# Side-chain changes in a minibinder against an Actinomycetes redoxin

The binder covered a surface of loops and one adjoining helix face on a redoxin domain-containing protein from an Actinomycetes bacterium. All structures and binding outcomes described here were predicted, not measured.

Target sequence: MTGCSASSTSNTSDTGYISGDGSTVLVAPEERGEAISLAGETLDGTPLDIASWQGKPVVINLWASWCGPCRSEASELENSYLQFKDQGVEFLGLNTRDGLAAAKAFNERFKVSYPSIRDKDGQLTLVFGNLGPAATPSTIILDSDGRVAARILGPTTESELRVVIAAVLESES

Starting binder, 68 residues: QLSLEELLYIESILEIIFQIAFYYLYLARYYDDSEAEKIIDELFDVLDPPHDYVQEIIYELEEEELNS

A model of the two together, with the target as the first chain:
Amino acid sequence: MTGCSASSTSNTSDTGYISGDGSTVLVAPEERGEAISLAGETLDGTPLDIASWQGKPVVINLWASWCGPCRSEASELENSYLQFKDQGVEFLGLNTRDGLAAAKAFNERFKVSYPSIRDKDGQLTLVFGNLGPAATPSTIILDSDGRVAARILGPTTESELRVVIAAVLESES
Amino acid sequence: QLSLEELLYIESILEIIFQIAFYYLYLARYYDDSEAEKIIDELFDVLDPPHDYVQEIIYELEEEELNS
């Protein structure tokens, strides 16, 4: 499959190339790759392995305290988490290449209530393979089998998350 | 003492530097260039403390403004 890259254009030609702006990608169940393994320590030093959430979709948000648009989306993500947590959807921040104190202050300031794994050197983003984001913020949604089911590049909103998470949930049953 | 506006300006400059550095860290890894990766890591290490300082004061001043 070509054309799932981040190319963002109005389609002005009659080609077989289908693209949105590339910021949001939904992956059909039959096109999903291998399950993702992701484990580390939370910002508080507690071990967390997403294998403990097997059977549940997981929303993973790549962020850093130095990222301005991450600040803009923080409340949108928190509101989405509060909406979906009772539906068996887990949320996880992936705090990438950031200072620990700054990351904790960010979460306290914006009242983020779901955990983040500390990715001090930024290497944990490699687990997403070719769907891995090269920029913050990005949001990856895993289906209940741990496979990448959606990717949102750039800041997101509660309404976009509602649509994308719902699509992933429907694809599972 | 720096005003909130001046601190937000400094923060915006640090963000630009960090976003560019993060993108080049991605490229360094994509091309398996470990020397570039090391240099970029050192840049983050140098800028993390001043960023932490600026952010802490920004949050403090914003909280004071909200409570006044």
């Amino acid at each position: 499959m070509t054309g799932c890259s981040a190319s963002s254009t109005s389609n002005t030609s009659d080609t077989g190339y289908i693209s949105g702006d590339g910021s949001t990608v939904l992956v059909a169940p039959e096109e999903r790759g291998e399950a993702i393994s992701l484990a580390g320590e939370t910002l508080d030093g507690t071990p967390l392995d997403i294998a403990s959430w097997q059977g549940k979709p997981v929303v993973i948000n790549l962020w850093a305290s130095w990222c301005g648009p991450c600040r803009s989306e923080a409340s949108e993500l928190e509101n989405s988490y509060l909406q979906f947590k009772d539906q068996g959807v887990e949320f996880l921040g992936l705090n990438t290449r950031d200072g620990l104190a700054a990351a904790k202050a960010f979460n306290e300031r914006f009242k983020v209530s779901y955990p983040s794994i500390r990715d001090k050197d930024g290497q944990l983003t490699l687990v997403f393979g070719n769907l891995g984001p090269a920029a913050t913020p990005s949001t990856i949604i895993l289906d209940s089998d741990g496979r990448v089911a959606a990717r949102i590049l750039g800041p997101t909103t509660e309404s976009e998350l509602r649509v994308v998470i719902a699509a992933v949930l429907e694809s599972e049953s | 003492q720096l005003s909130l506006e001046e601190l937000l300006y400094i923060e915006s400059i640090l963000e630009i530097i960090f976003q560019i550095a993060f993108y080049y860290l991605y490229l360094a890894r994509y091309y398996d260039d470990s020397e570039a990766e090391k240099i970029i890591d050192e840049l983050f290490d140098v800028l993390d403390p001043p960023h932490d300082y600026v952010q802490e004061i920004i949050y403090e001043l914003e909280e004071e403004e909200l409570n006044s």

The binder's first helix lay across target Trp66 and the loop around Ala134. Its second presented acidic side chains to target Arg97 and continued along the helix bearing target Ala102, Ala105 and Arg109. Each mutant was compared with the working design, the best up to that point. All changed residues belong to the binder.

## 1. Position 52

Histidine was put in place of Asp52, which grazed target Ala101 and Ala102 from the second helix. Against the starting design, the mutant likely won on binding and became the working design. His52 packed against both alanines, probably because a ring suits their methyl groups better than a short carboxylate does.

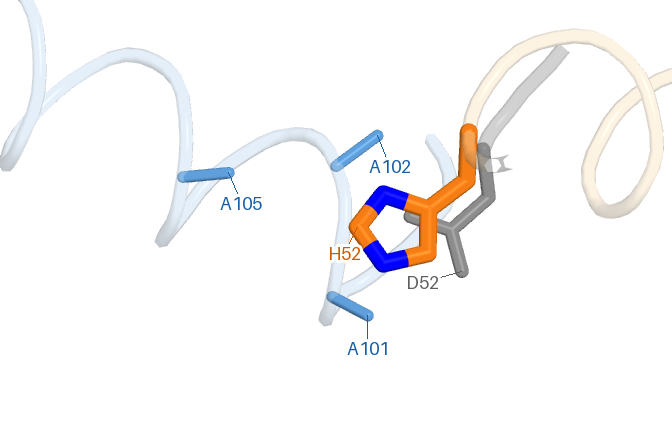
Histidine (orange) in place of Asp52 (gray), with target Ala101, Ala102 and Ala105 (blue). In every panel, a dashed line is a polar contact in that particular model; the text goes by what most predictions agree on, which may be fewer bonds.

## 2. Positions 15 and 29

The first helix received aspartate in place of Glu15 and methionine in place of Arg29. Glu15 had touched target Cys67 and hydrogen-bonded to the Gly68 backbone; Arg29 had bonded to the target's Asp121 backbone and touched Gln123. Predicted binding suffered badly, and the pair was dropped. No reliable pose emerged. Methionine cannot supply arginine's hydrogen bonds, but neither change was isolated here.

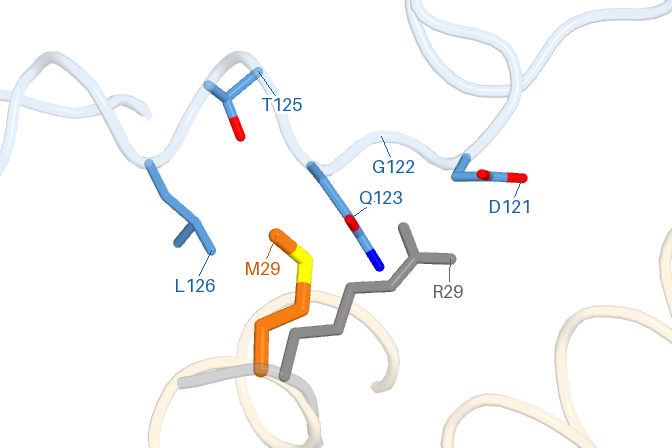
Methionine in place of Arg29, overlaid on the earlier pose near target Asp121, Gly122 and Gln123.

## 3. Position 11

Arginine went in place of Glu11, which by then only brushed target Ser65 from the first helix. This raised predicted binding and was kept. Arg11 packed against target Arg71 despite their like charges, while binder Glu15 traded its Cys67 and Gly68 contacts for a salt bridge to Arg71. That rearrangement may explain the gain.

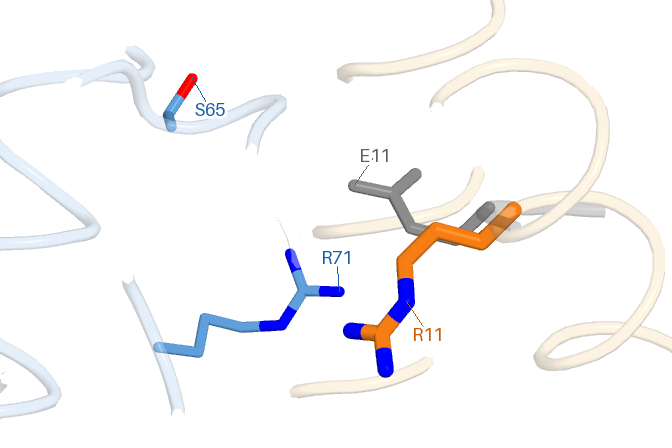
Arginine in place of Glu11, with target Ser65 and Arg71.

## 4. Positions 18 and 59

This mutant carried leucine in place of Phe18, which rested on target Trp66, and tryptophan in place of Tyr59, which lay against target Ala105 and Arg109. It likely beat the working design on binding, and both changes were carried forward. The new residues kept the same packing partners, though a hydrogen bond from the binder backbone to Arg109 disappeared. The broader indole may cover that helix face better, but neither change could be credited alone.

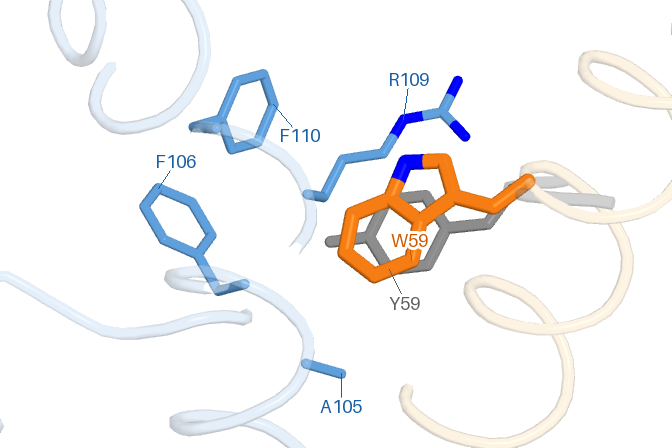
Tryptophan in place of Tyr59, with target Ala105, Phe106, Arg109 and Phe110.

## 5. Position 15

Aspartate alone was put in place of Glu15, which now touched target Trp66 and paired with Arg71. Predicted binding was essentially unaffected, so glutamate stayed. Asp15 lost the Trp66 contact but kept the salt bridge, suggesting that charge mattered more than length. The result cast suspicion on Met29 in mutant 2, although the background had since changed.

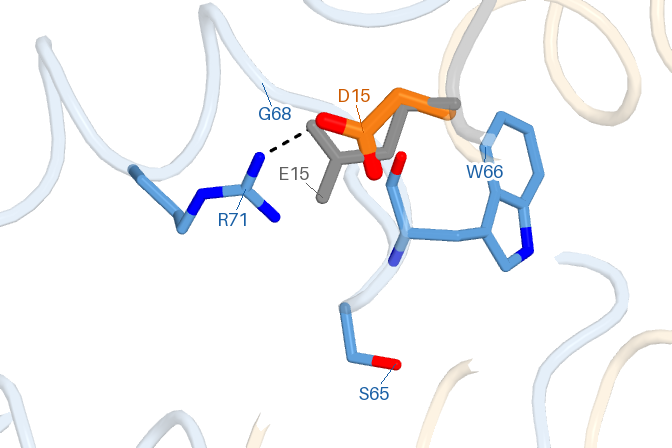
Aspartate in place of Glu15, with target Trp66, Gly68 and Arg71.

## 6. Positions 11 and 59

Tryptophan in place of Arg11, which leaned on target Arg71, was combined with isoleucine in place of Trp59, which covered target Ala105 and Arg109. The pair sharply lowered predicted binding and was discarded. The complex could not be modelled with confidence. Bulk near Arg71, lost coverage of the target helix, or both could have been responsible.

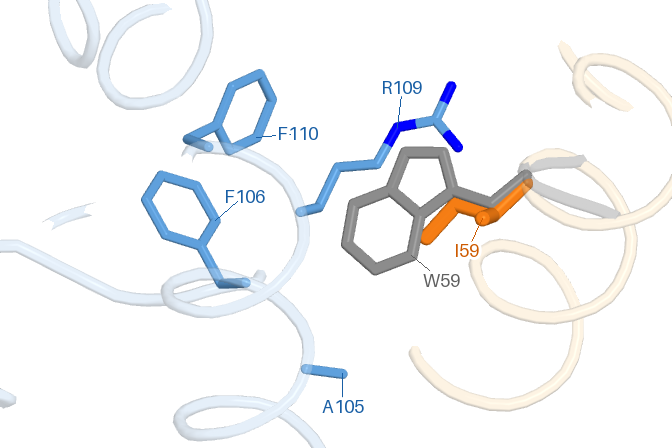
Isoleucine in place of Trp59, overlaid on the earlier pose near target Ala105 and Arg109.

## 7. Position 26

Histidine was tried in place of Tyr26, a first-helix residue that hydrogen-bonded to the target's Gly132 backbone and packed against Pro133 and Ala134. The mutant likely tied on binding, and tyrosine remained. His26 touched only Ala134, so a ring against that alanine was apparently sufficient.

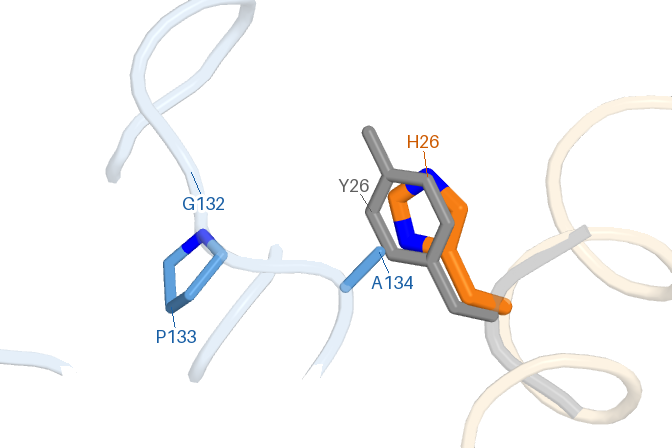
Histidine in place of Tyr26, with target Gly132, Pro133 and Ala134.

## 8. Positions 37 and 44

The second helix received aspartate in place of Glu37, which skimmed target Gln123, and isoleucine in place of Phe44, which spanned target Trp66 and Arg97. Predicted binding suffered greatly, and neither was kept. Asp37 made no lasting contact, Ile44 reached only Arg97, and binder Phe22 lost target Ala134. Loss of aromatic packing on Trp66 was the more plausible cause, though it was not tested separately.

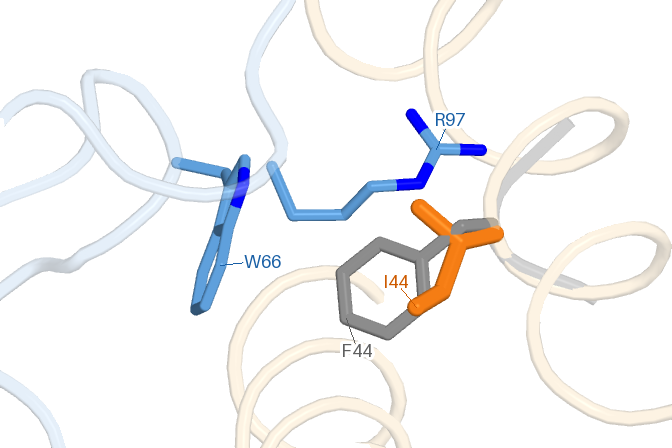
Isoleucine in place of Phe44, with target Trp66 and Arg97.

## 9. Position 63

Leucine went in place of Glu63, which grazed target Arg109 from late in the second helix. Predicted binding held steady, and the change was set aside. Leu63 found no stable partner, consistent with a position at the fringe of the interface.

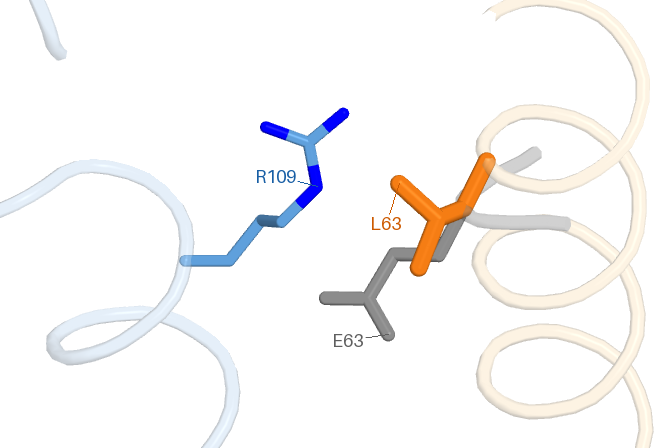
Leucine in place of Glu63, with target Arg109.

## 10. Position 15

Tryptophan was put in place of Glu15, the neighbor of target Trp66 and Arg71. The mutant likely lost heavily on binding and was dropped. It gave no dependable pose. Unlike aspartate, tryptophan cannot form the salt bridge, and its bulk may have crowded the Trp66 loop.

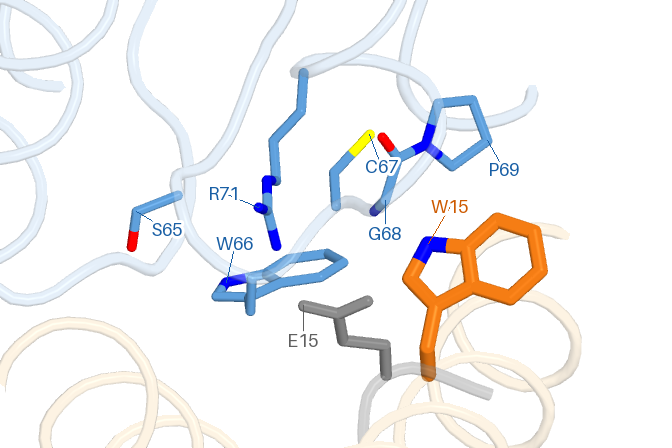
Tryptophan in place of Glu15, with target Trp66, Cys67, Gly68 and Arg71.

## 11. Positions 52 and 59

Valine in place of His52, which rested on target Ala102, accompanied glutamate in place of Trp59, which lay on target Ala105 and Arg109. Predicted binding suffered, and the working design stood. Val52 only brushed Ala102, and Glu59 scarcely reached Arg109 despite its opposite charge. Together they suggested that this helix face favors broad rings.

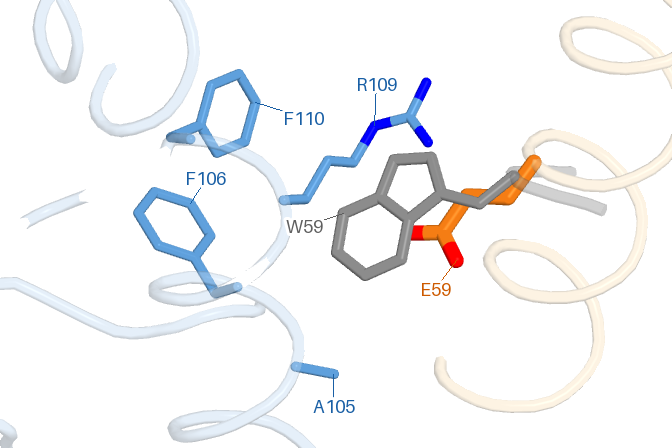
Glutamate in place of Trp59, with target Ala105, Phe106, Arg109 and Phe110.

## 12. Position 11

Tyrosine went in place of Arg11, which packed beside target Arg71. This greatly lowered predicted binding and was not adopted. Tyr11 both packed against and hydrogen-bonded to Arg71, while binder Gln55 lost its own bond to that residue. The contacts did not explain so large a drop.

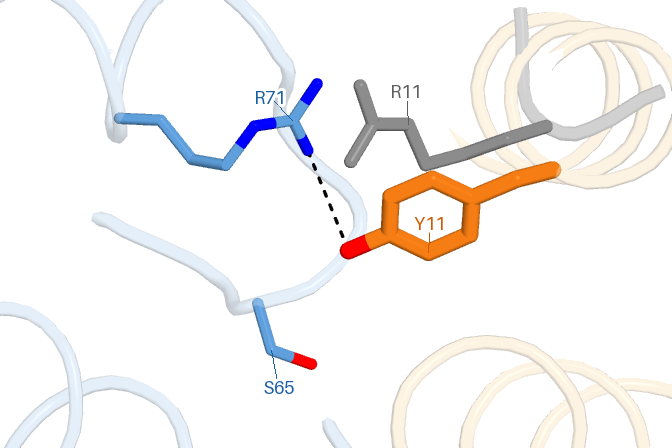
Tyrosine in place of Arg11, with target Ser65 and Arg71.

## 13. Position 11

Asparagine was tried in place of Arg11, again facing target Arg71. The mutant likely lost on binding, and arginine stayed. Asn11 hardly touched Arg71, probably being too short.

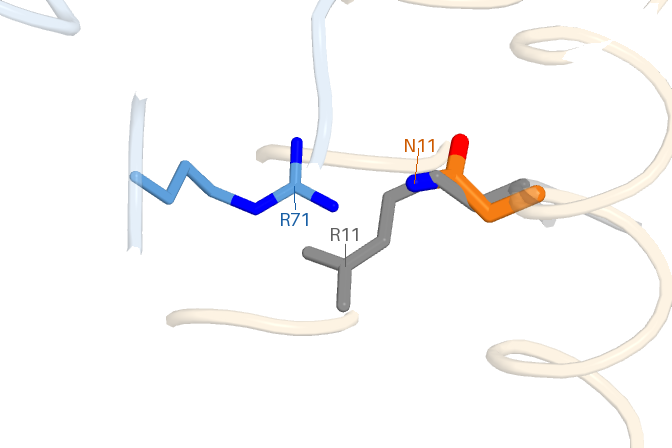
Asparagine in place of Arg11, with target Arg71.

## 14. Positions 22 and 56

This mutant had methionine in place of Phe22 and phenylalanine in place of Glu56. Phe22 had nestled among target Leu62, Trp66, Thr96 and Ala134 to Thr136, whereas Glu56 only grazed target Ala105. Predicted binding suffered, and both changes were dropped. Met22 retained just Trp66 and Thr96, and Phe56 made no persistent contact. An underfilled pocket seemed the likelier cause, though the changes were not separated.

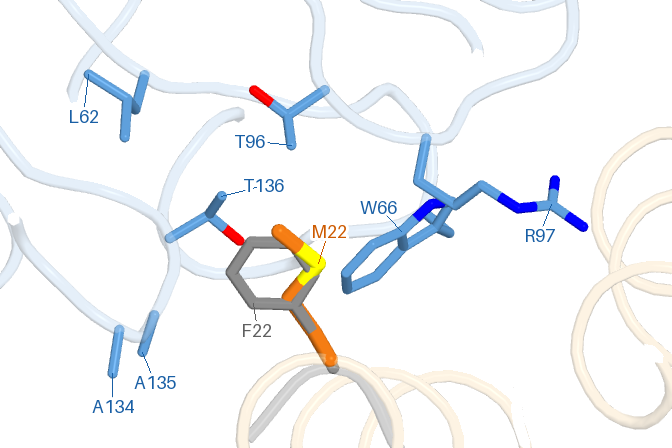
Methionine in place of Phe22, with target Leu62, Trp66, Thr96, Ala134, Ala135 and Thr136.

## 15. Position 30

Histidine was put in place of Tyr30, which brushed target Asn130 from the first helix. Predicted binding stayed level, and tyrosine was retained. His30 did not settle against the target, so the original contact probably contributed little.

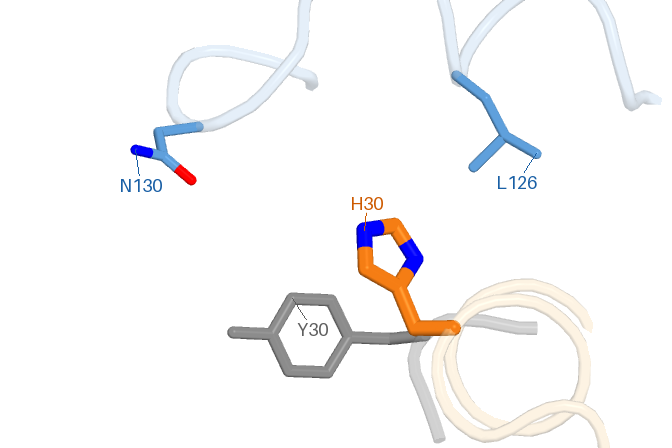
Histidine in place of Tyr30, with target Leu126 and Asn130.

## 16. Position 11

Glutamine went in place of Arg11, the side chain alongside target Arg71. The mutant likely tied on binding, leaving the working design unchanged. Gln11 hydrogen-bonded to Arg71. Positive charge thus appeared dispensable, provided the side chain was long, flexible and not acidic.

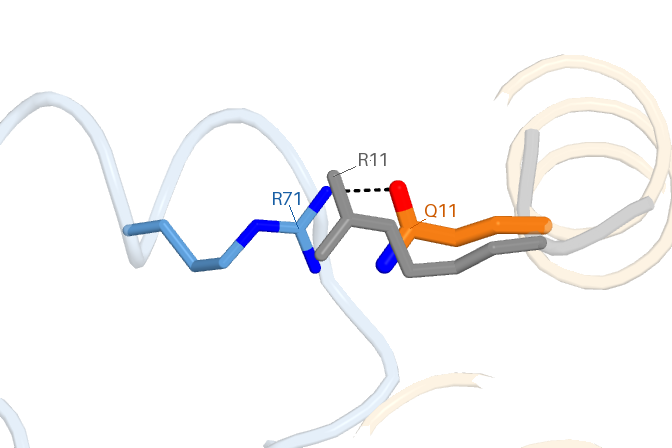
Glutamine in place of Arg11, with target Arg71.

## The resulting design and the target's preferences

The best design was mutant 4, carrying Arg11, Leu18, His52 and Trp59. It was predicted to bind far better than the starting design, with a confidently modelled interface.

Final sequence: QLSLEELLYIRSILEIILQIAFYYLYLARYYDDSEAEKIIDELFDVLDPPHHYVQEIIWELEEEELNS

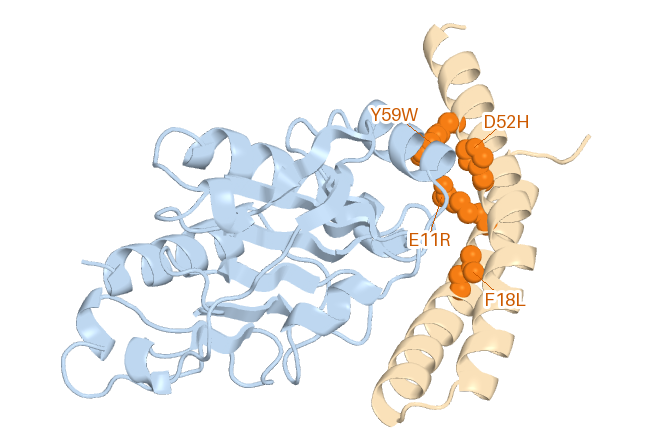
The final complex, with the target pale blue, the binder pale orange and the changed side chains as orange spheres.

The predictions favored a nonpolar core around target Trp66, with binder Leu18 beside it, Phe22 filling the adjacent pocket and Phe44 spanning Trp66 and Arg97. Along the target helix, they favored rings at binder positions 52 and 59. Near target Arg71, they favored an acid at binder position 15 and arginine or glutamine at 11.

The modelled interface also retained polar contacts never tested alone: binder Asp41, Asp45 and Asp48 with target Arg97, Glu62 with target Arg109, Gln19 with target Thr136, and Arg29 with the target backbone. Binder positions 26, 30 and 63 tolerated the changes tried.

The predictions argued against aromatics, asparagine or glutamate at binder position 11 and tryptophan at 15. Less certainly, because those changes came in pairs, they argued against removing Arg29 or the rings at 22, 44, 52 and 59.